The target was a nuclear transport factor 2 family protein from a Chloroflexia bacterium, possibly a single domain of the full protein.

Target sequence: MAALNPSDVARAWWRAIDRADFDAAILLMAPETVIDWPLSNERMASPEMWKEVNAHYPGRWSASVRSVVAEDTSVVTRTDVSDGSITVLAISFFTVENGLITNLIEYWPEPYAPPAGRSQWTVPISPIPAD

The starting binder was a helical minibinder of 69 residues.

Starting sequence: GLSDEEKAIFAARLVVKAFTSPEFLAAFKKKYPELFNKEEYDEEELYEIFLEALNQMSDEEAKDIMRSL

Folding the sequences together gives this model.
Amino acid sequence: MAALNPSDVARAWWRAIDRADFDAAILLMAPETVIDWPLSNERMASPEMWKEVNAHYPGRWSASVRSVVAEDTSVVTRTDVSDGSITVLAISFFTVENGLITNLIEYWPEPYAPPAGRSQWTVPISPIPAD
Amino acid sequence: GLSDEEKAIFAARLVVKAFTSPEFLAAFKKKYPELFNKEEYDEEELYEIFLEALNQMSDEEAKDIMRSL
């Protein structure tokens, strides 16, 4: 069935988050799934813990998938997440088996200023292309 | 509400459950008898039936069904 394609599962997961429907999002995850946020050294031991974290996070955040790369059971998404004032980037590594997310590792990088001494070889990326 | 993609994934999961649990399928047929007019169905037929059922029900009912799997 085409609907069990791992990339479609990852996109559906982000669509649920875009609606702030965290109940729908966790129904796309196996109950024993662990979600890791390595850059803050945080593990959510279950989708229910992930839901609680997100449901209690301040503000209303939309999500727009910028790109998806998938091979077999592995999916990587880059997603713009925004509250209307700022946009942050999520880089998410899914394992999807039988139509359910079974593992998730997700990076939330922080912008930083370039180190001194290399600007003669670079130009700013801005503007960022619209989809 | 639930996206078309989410309902498609839910419908596919319902097909898997129907093939592994005759009791589940029997209960579903009792609740949505108008969608079932044959004695046996293949995978694709069941998928379309479940997708139609998900489109008729509320989002909360759909989530409740999926929680019970």
């Amino acid at each position: 069935m085409a609907a069990l394609n791992p990339s479609d599962v990852a996109r559906a997961w982000w669509r649920a988050i875009d609606r702030a429907d965290f109940d729908a999002a966790i129904l796309l995850m196996a109950p024993e799934t662990v979600i890791d946020w390595p850059l803050s050294n945080e593990r959510m031991a279950s989708p229910e813990m992930w839901k609680e974290v997100n449901a209690h996070y301040p503000g209303r955040w939309s999500a727009s998938v910028r790109s998806v790369v998938a091979e077999d059971t592995s999916v990587v998404t880059r997603t713009d997440v925004s509250d209307g004032s700022i946009t942050v980037l999520a880089i998410s590594f899914f394992t999807v088996e039988n139509g359910l997310i079974t593992n998730l590792i997700e990076y939330w990088p922080e912008p930083y200023a370039p180190p001194a001494g290399r600007s003669q070889w670079t130009v700013p990326i801005s503007p960022i292309p619209a989809d | 509400g639930l996206s078309d993609e989410e309902k498609a994934i839910f419908a596919a999961r319902l097909v898997v459950k129907a093939f592994t649990s005759p009791e589940f399928l029997a209960a579903f047929k009792k609740k949505y008898p108008e969608l079932f007019n044959k004695e046996e169905y293949d995978e694709e037929e069941l998928y379309e039936i479940f997708l139609e059922a998900l489109n008729q029900m509320s989002d909360e009912e759909a989530k409740d069904i999926m929680r019970s799997l």

The site took in the target's N-terminal loop (M1 to L4), a helical surface bearing V9, A12, R15, A16, R19, D23, A24, L27 and L28, the loop residue D21, and the stretch from N98 to L100. Nothing was measured at the bench: all structures and all effects on binding were computed. Each variant was built on, and compared with, the best design so far, called the working design.

## Variant 1: G1V/E43V

Binder G1, in the opening loop, made a backbone hydrogen bond to target R19, while E43 in helix 3 lay against target M1. Replacing both with valine gave a predicted loss, and the starting binder remained the working design. The variant could not be placed reliably on the target, so its contacts offered no explanation, and neither swap could be singled out.

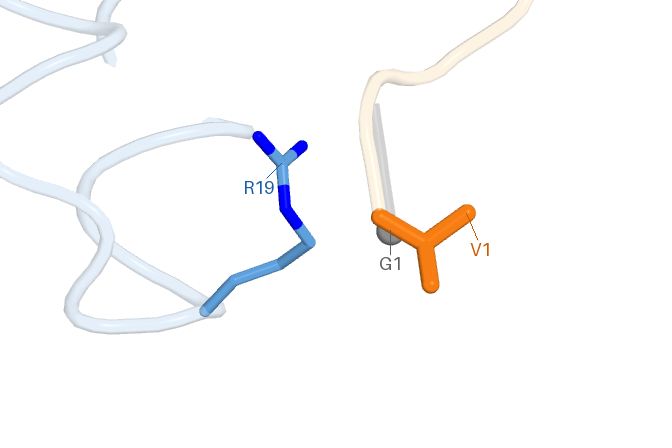
G1V beside target R19, with the old side chain in gray, the new one in orange and target residues in blue, as in all close-ups. Each close-up shows one of several predicted models, with close polar atoms joined by dashes; the text follows the consensus of the predictions, so the two can differ.

## Variant 2: A12E/R13N

Both swaps fell in binder helix 1. A12 touched target M1 and L4, and R13 hydrogen-bonded to the backbone of target L27 while resting against L100. The variant ranked lower and was dropped. Its position on the target was uncertain. Asparagine is much shorter than arginine and may have been unable to reach the L27 backbone, although the new glutamate could also have contributed.

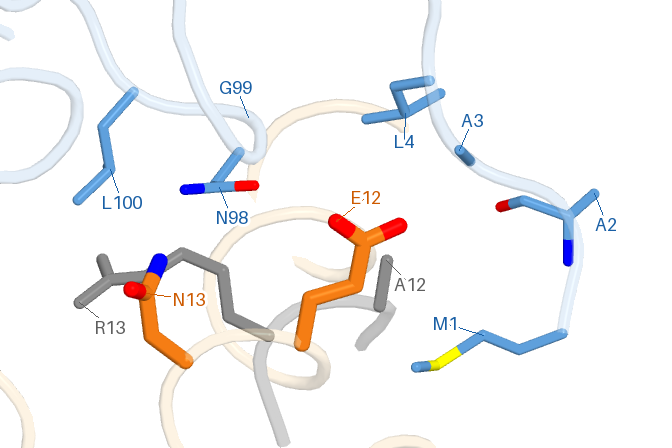
A12E/R13N with target M1 to L4 and N98 to L100.

## Variant 3: E5D/Y47H

Binder E5 in helix 1 formed a salt bridge with target R15, and Y47 in helix 3 leaned on target M1. The modelled interaction got stronger, and both swaps entered the working design. D5 kept the salt bridge despite its shorter reach, whereas H47 only grazed target M1 and A3. These contacts did not explain the gain or show which swap produced it.

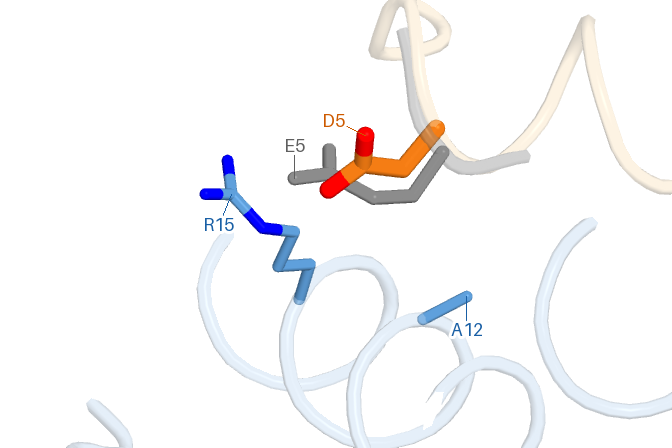
E5D near target A12 and R15.

## Variant 4: E6D

Binder E6 in helix 1 lay across target A12 and A16 and formed a salt bridge with R19. Shortening it to aspartate brought a predicted loss, so the glutamate stayed. D6 still paired with R19 but no longer covered the alanines. Elsewhere, binder D5 settled against target R15, and F10 lost target L28. Nonpolar contact therefore seemed to matter here, since keeping the charge was not enough.

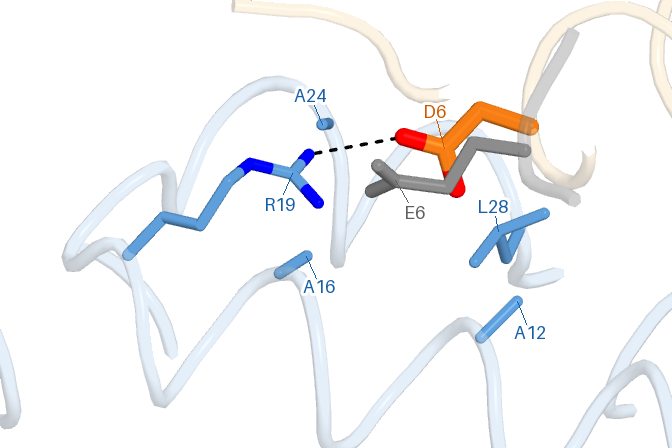
E6D among target A12, A16, R19, A24 and L28.

## Variant 5: E6V/V16M

This variant replaced binder E6, with its contacts to target A12, A16 and R19, and also V16, which skimmed target M1 and L4 from farther along helix 1. It ranked higher and became the working design. V6 sat on target A12 with no salt bridge, M16 brushed target L4 and N98, and binder D5 gained contact with target R15. The salt bridge from position 6 was evidently dispensable. A compact nonpolar side chain may have suited the alanine surface, though the credit belonged to the two swaps together.

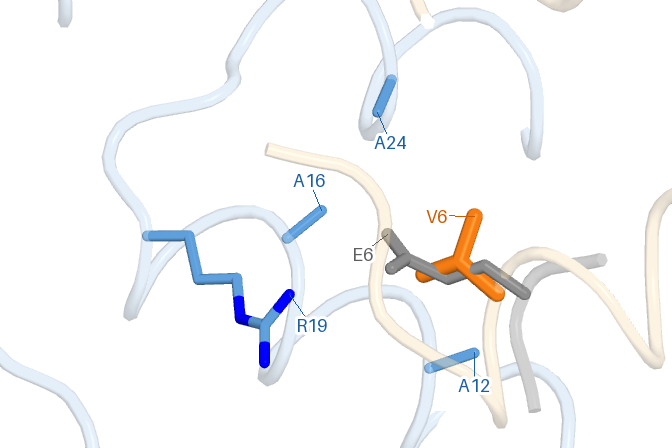
E6V facing target A12, A16, R19 and A24.

## Variant 6: A12E

Binder A12, which touched target M1 and L4, was now changed to glutamate alone. The ranking was essentially unchanged, and alanine was retained. E12 kept contact with L4 but not M1. This tolerance pointed to R13N as the likelier cause of the loss in variant 2, although the surrounding sequence had since changed.

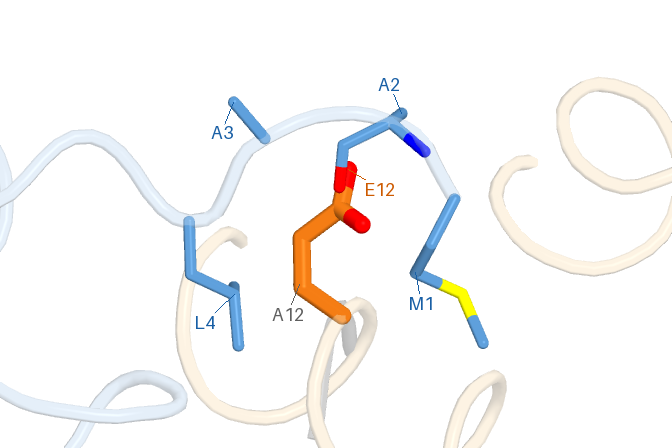
A12E beside target M1, A2, A3 and L4.

## Variant 7: M16E

Binder M16 made only glancing contact with target L4 and N98. With glutamate in its place, the modelled interaction was about as strong as before, and the swap was not adopted. E16 skimmed the same residues. The position probably lay at the rim, where a charge could remain in water, which hinted that E6V had mattered more in variant 5.

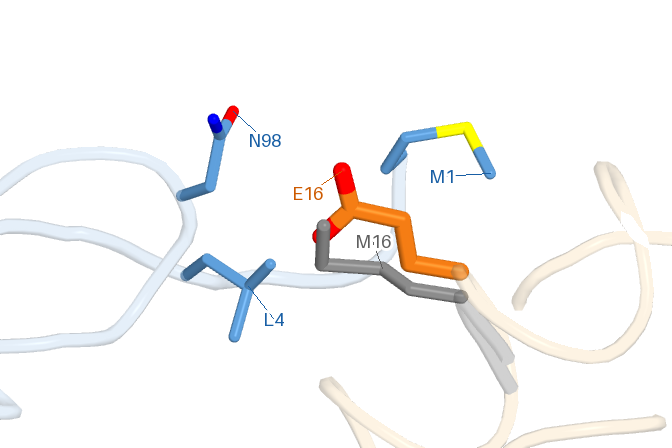
M16E near target M1, L4 and N98.

## Variant 8: G1Q/S3E/V15F/M66F

In the binder's opening loop, G1 hydrogen-bonded through its backbone to target R19, and S3 lay against R15 and R19. Binder V15 in helix 1 touched target M1, and M66 in helix 4 touched target L27. The four swaps produced a large predicted loss and were discarded. No dependable binding geometry emerged. Every replacement was bulkier, so crowding was plausible, but it could not be traced to any one position.

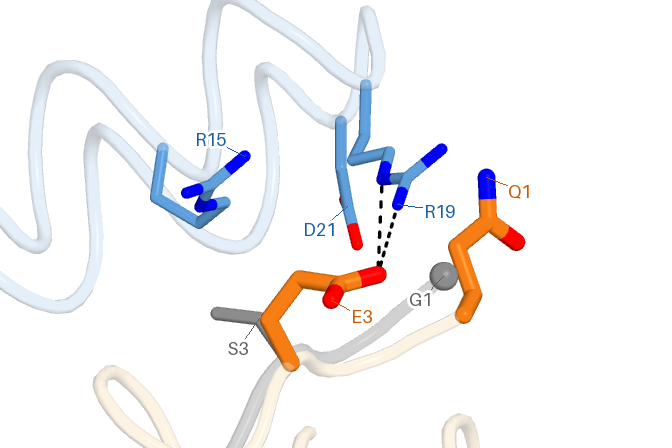
S3E and G1Q with target R15, R19 and D21.

## Variant 9: I9V

Binder I9, in helix 1, rested on the hydrophobic pair of target V9 and L28. Trimming it to valine yielded a predicted gain and was carried forward. The valine kept both partners. Binder E43 gained a hydrogen bond to the backbone of target A2, while binder R67 lost its salt bridge with target D23. Having one carbon fewer may have let the helix seat more comfortably, with small shifts elsewhere in the interface.

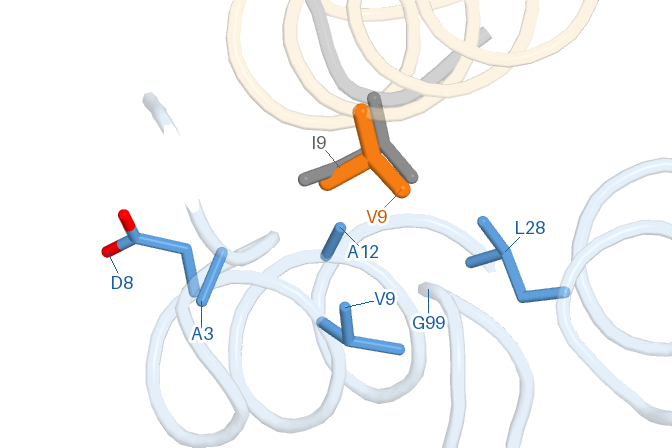
I9V with target A3, D8, V9, A12, L28 and G99.

## Variant 10: V6W

Binder V6, which sat on target A12, was replaced with tryptophan. The modelled interaction got much weaker, and valine stayed. W6 left A12 for target A24, L27 and L28, hydrogen-bonding to the A24 backbone, and binder S3 lost contact with target R19. The ring was probably too large for the space over A12 and disturbed the fit nearby. Its new contacts did not compensate.

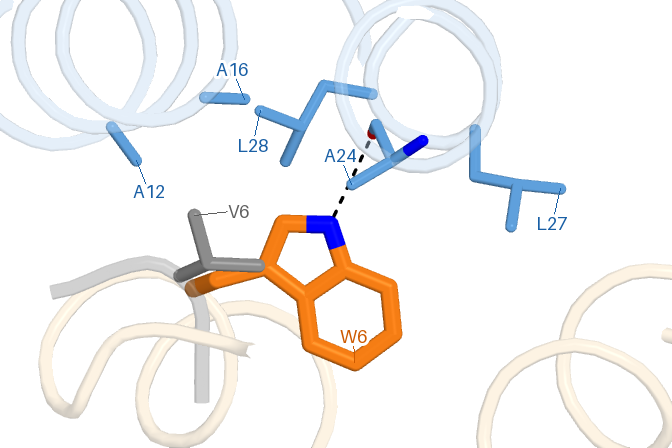
W6, from the V6W swap, among target A12, A16, A24, L27 and L28.

## Variant 11: A12G

Binder A12, by now touching only target L4, was reduced to glycine. This variant ranked higher and became the working design. G12 had just faint contact with target A3 and L4. Glycine usually destabilizes a helix, and the contacts did not account for the gain. It may have altered how the target's N-terminal loop lay against the binder, but simple crowding was doubtful because the larger glutamate had been tolerated.

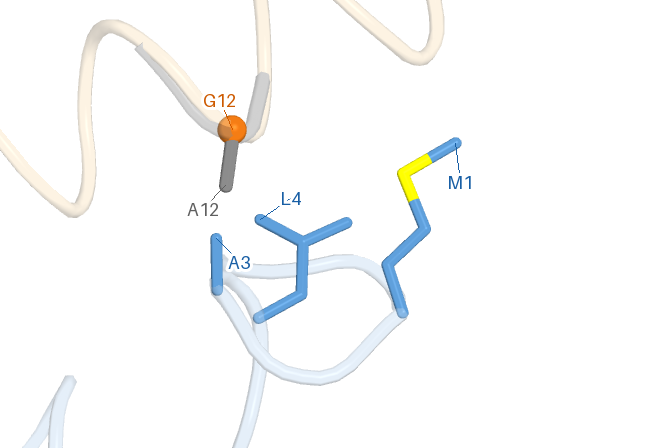
A12G next to target M1, A3 and L4.

## Variant 12: F10L/R67H

Binder F10 in helix 1 covered target L27 and L28, and R67 in helix 4 also touched L27. A large predicted loss followed, and neither swap was kept. L10 and H67 both reached L27, but position 10 no longer met L28. Binder K63 lost target A24 and M66 lost L27, while binder L2 picked up A24. The aromatic ring may have been needed to span the leucines and keep helix 4 in place, though R67H could have shared the blame.

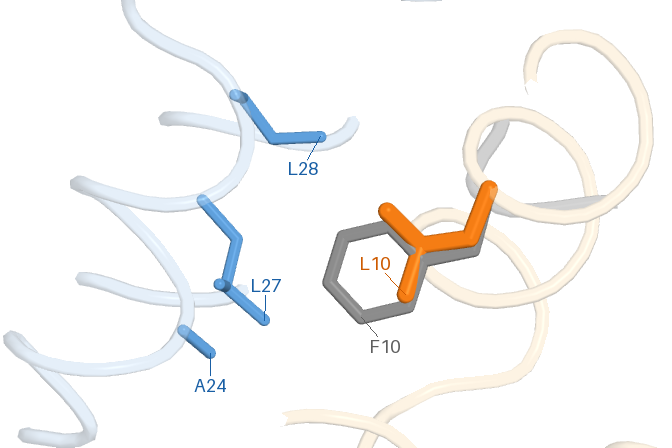
F10L against target A24, L27 and L28.

## Variant 13: G1S/A8S

Serine replaced binder G1, whose backbone bonded to target R19, and binder A8 in helix 1, which just reached target A3. There was no appreciable predicted change, so the working design stood. S1 lay loosely near target R19 and D21 without the hydrogen bond, and S8 still grazed A3. Both positions seemed peripheral enough to accept a small polar group.

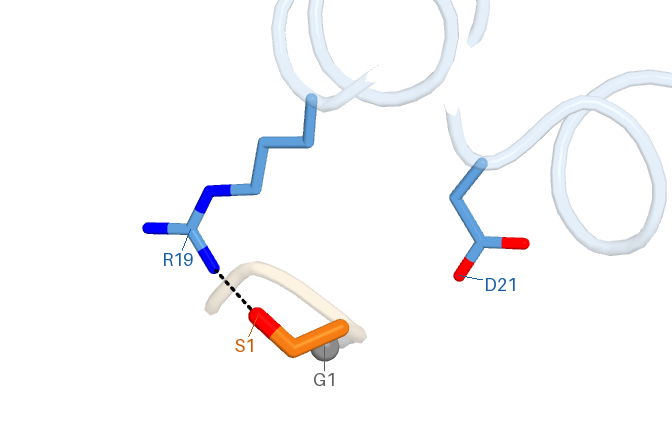
G1S near target R19 and D21.

## Variant 14: D5E/V9F

Binder D5 touched target A12 and R15 and formed a salt bridge with the latter, while binder V9 rested on target V9 and L28. The variant ranked far lower and was set aside. It could not be positioned with any certainty. Phenylalanine was the likelier culprit, since glutamate at position 5 had paired with R15 in the starting binder, and position 9 had already favored valine over the larger isoleucine.

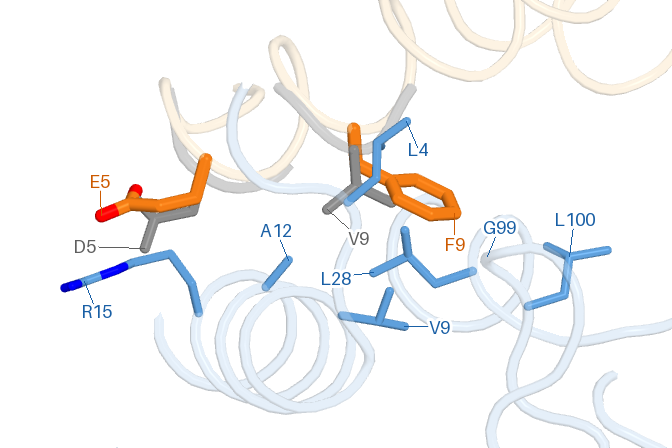
V9F and D5E with target L4, V9, A12, R15, L28, G99 and L100.

## Variant 15: A8S

Binder A8, in marginal contact with target A3, was changed to serine by itself. The ranking held about level, and alanine remained. S8 made the same light contact, consistent with a position that contributed little. It also suggested that the swaps in variant 13 had not been cancelling each other.

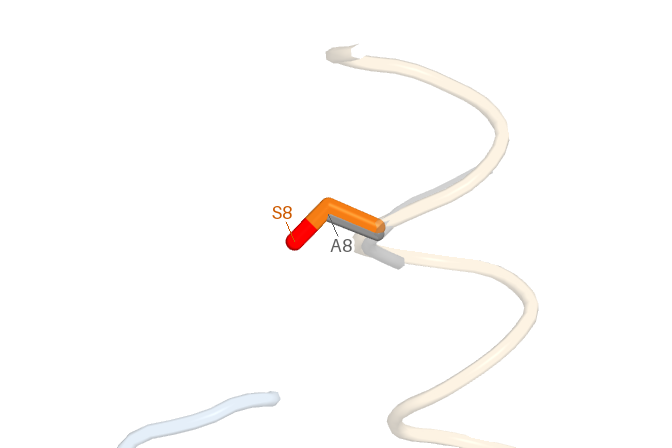
A8S, with no target residue close enough to be drawn.

## Variant 16: G1S/D5E/S21D/I65L

Binder G1 made its backbone hydrogen bond to target R19, and D5 touched target A12 and paired with R15. Neither binder S21, in a loop, nor I65, in helix 4, had a lasting contact with the target. Together the swaps gave a predicted gain, and all were kept. S1 hydrogen-bonded to R19, and E5 preserved the aspartate's contacts. Binder D21 and L65 stayed clear of the target, and R67 lost target L27. No swap could be credited alone, and those away from the interface may have acted through the binder's fold. The return of E5 strengthened the case against V9F in variant 14.

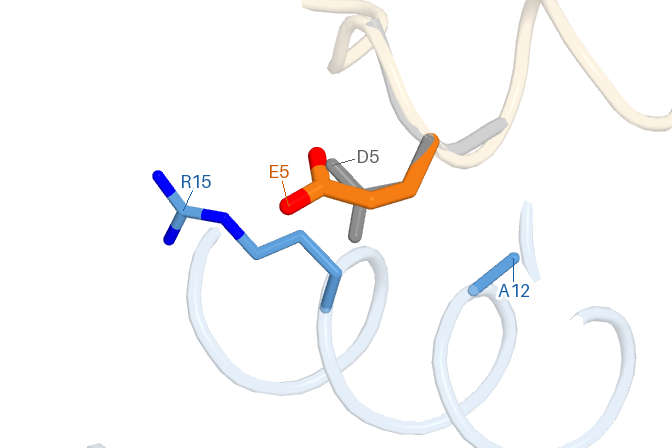
D5E beside target A12 and R15.

## The final design

Variant 16 was the best overall. It ranked far higher than the starting binder, and its interface was predicted with confidence. It carried G1S, E6V, I9V, A12G, V16M, S21D, Y47H and I65L, with position 5 back at glutamate.

Final sequence: SLSDEVKAVFAGRLVMKAFTDPEFLAAFKKKYPELFNKEEYDEEELHEIFLEALNQMSDEEAKDLMRSL

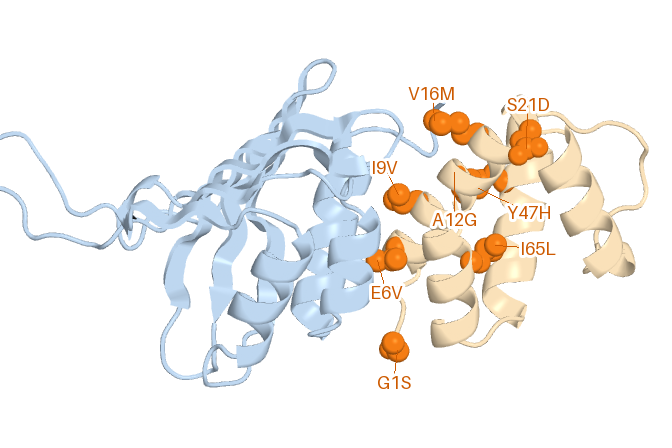
The final complex, with the target in pale blue, the binder in pale orange and side chains that differ from the start as orange spheres.

## What the target wanted

The predictions favored a close-fitting helix 1 with compact nonpolar side chains: valine at binder position 6 over target A12, and valine at position 9 against target V9 and L28. Next to these, binder F10 spanned target L27 and L28, and R13 reached the L27 backbone and L100. Both appeared worth keeping, although each was changed only alongside another swap.

Around this center, the favored designs kept an acidic residue at binder position 5 for target R15, and a small residue at position 1 near target R19. Binder K63 paired with target D21, and M66 covered target L27. Along the target's N-terminal loop, glycine was preferred at binder position 12, with V15, M16, E43 and H47 supplying further contacts. Binder position 8 tolerated serine, and position 16 glutamate.

The predictions argued against tryptophan or aspartate at binder position 6 and, less directly, against phenylalanine at position 9, shorter side chains at 10 and 13, and several bulky swaps at once. On this surface, fit seemed to count for more than added size or keeping every salt bridge.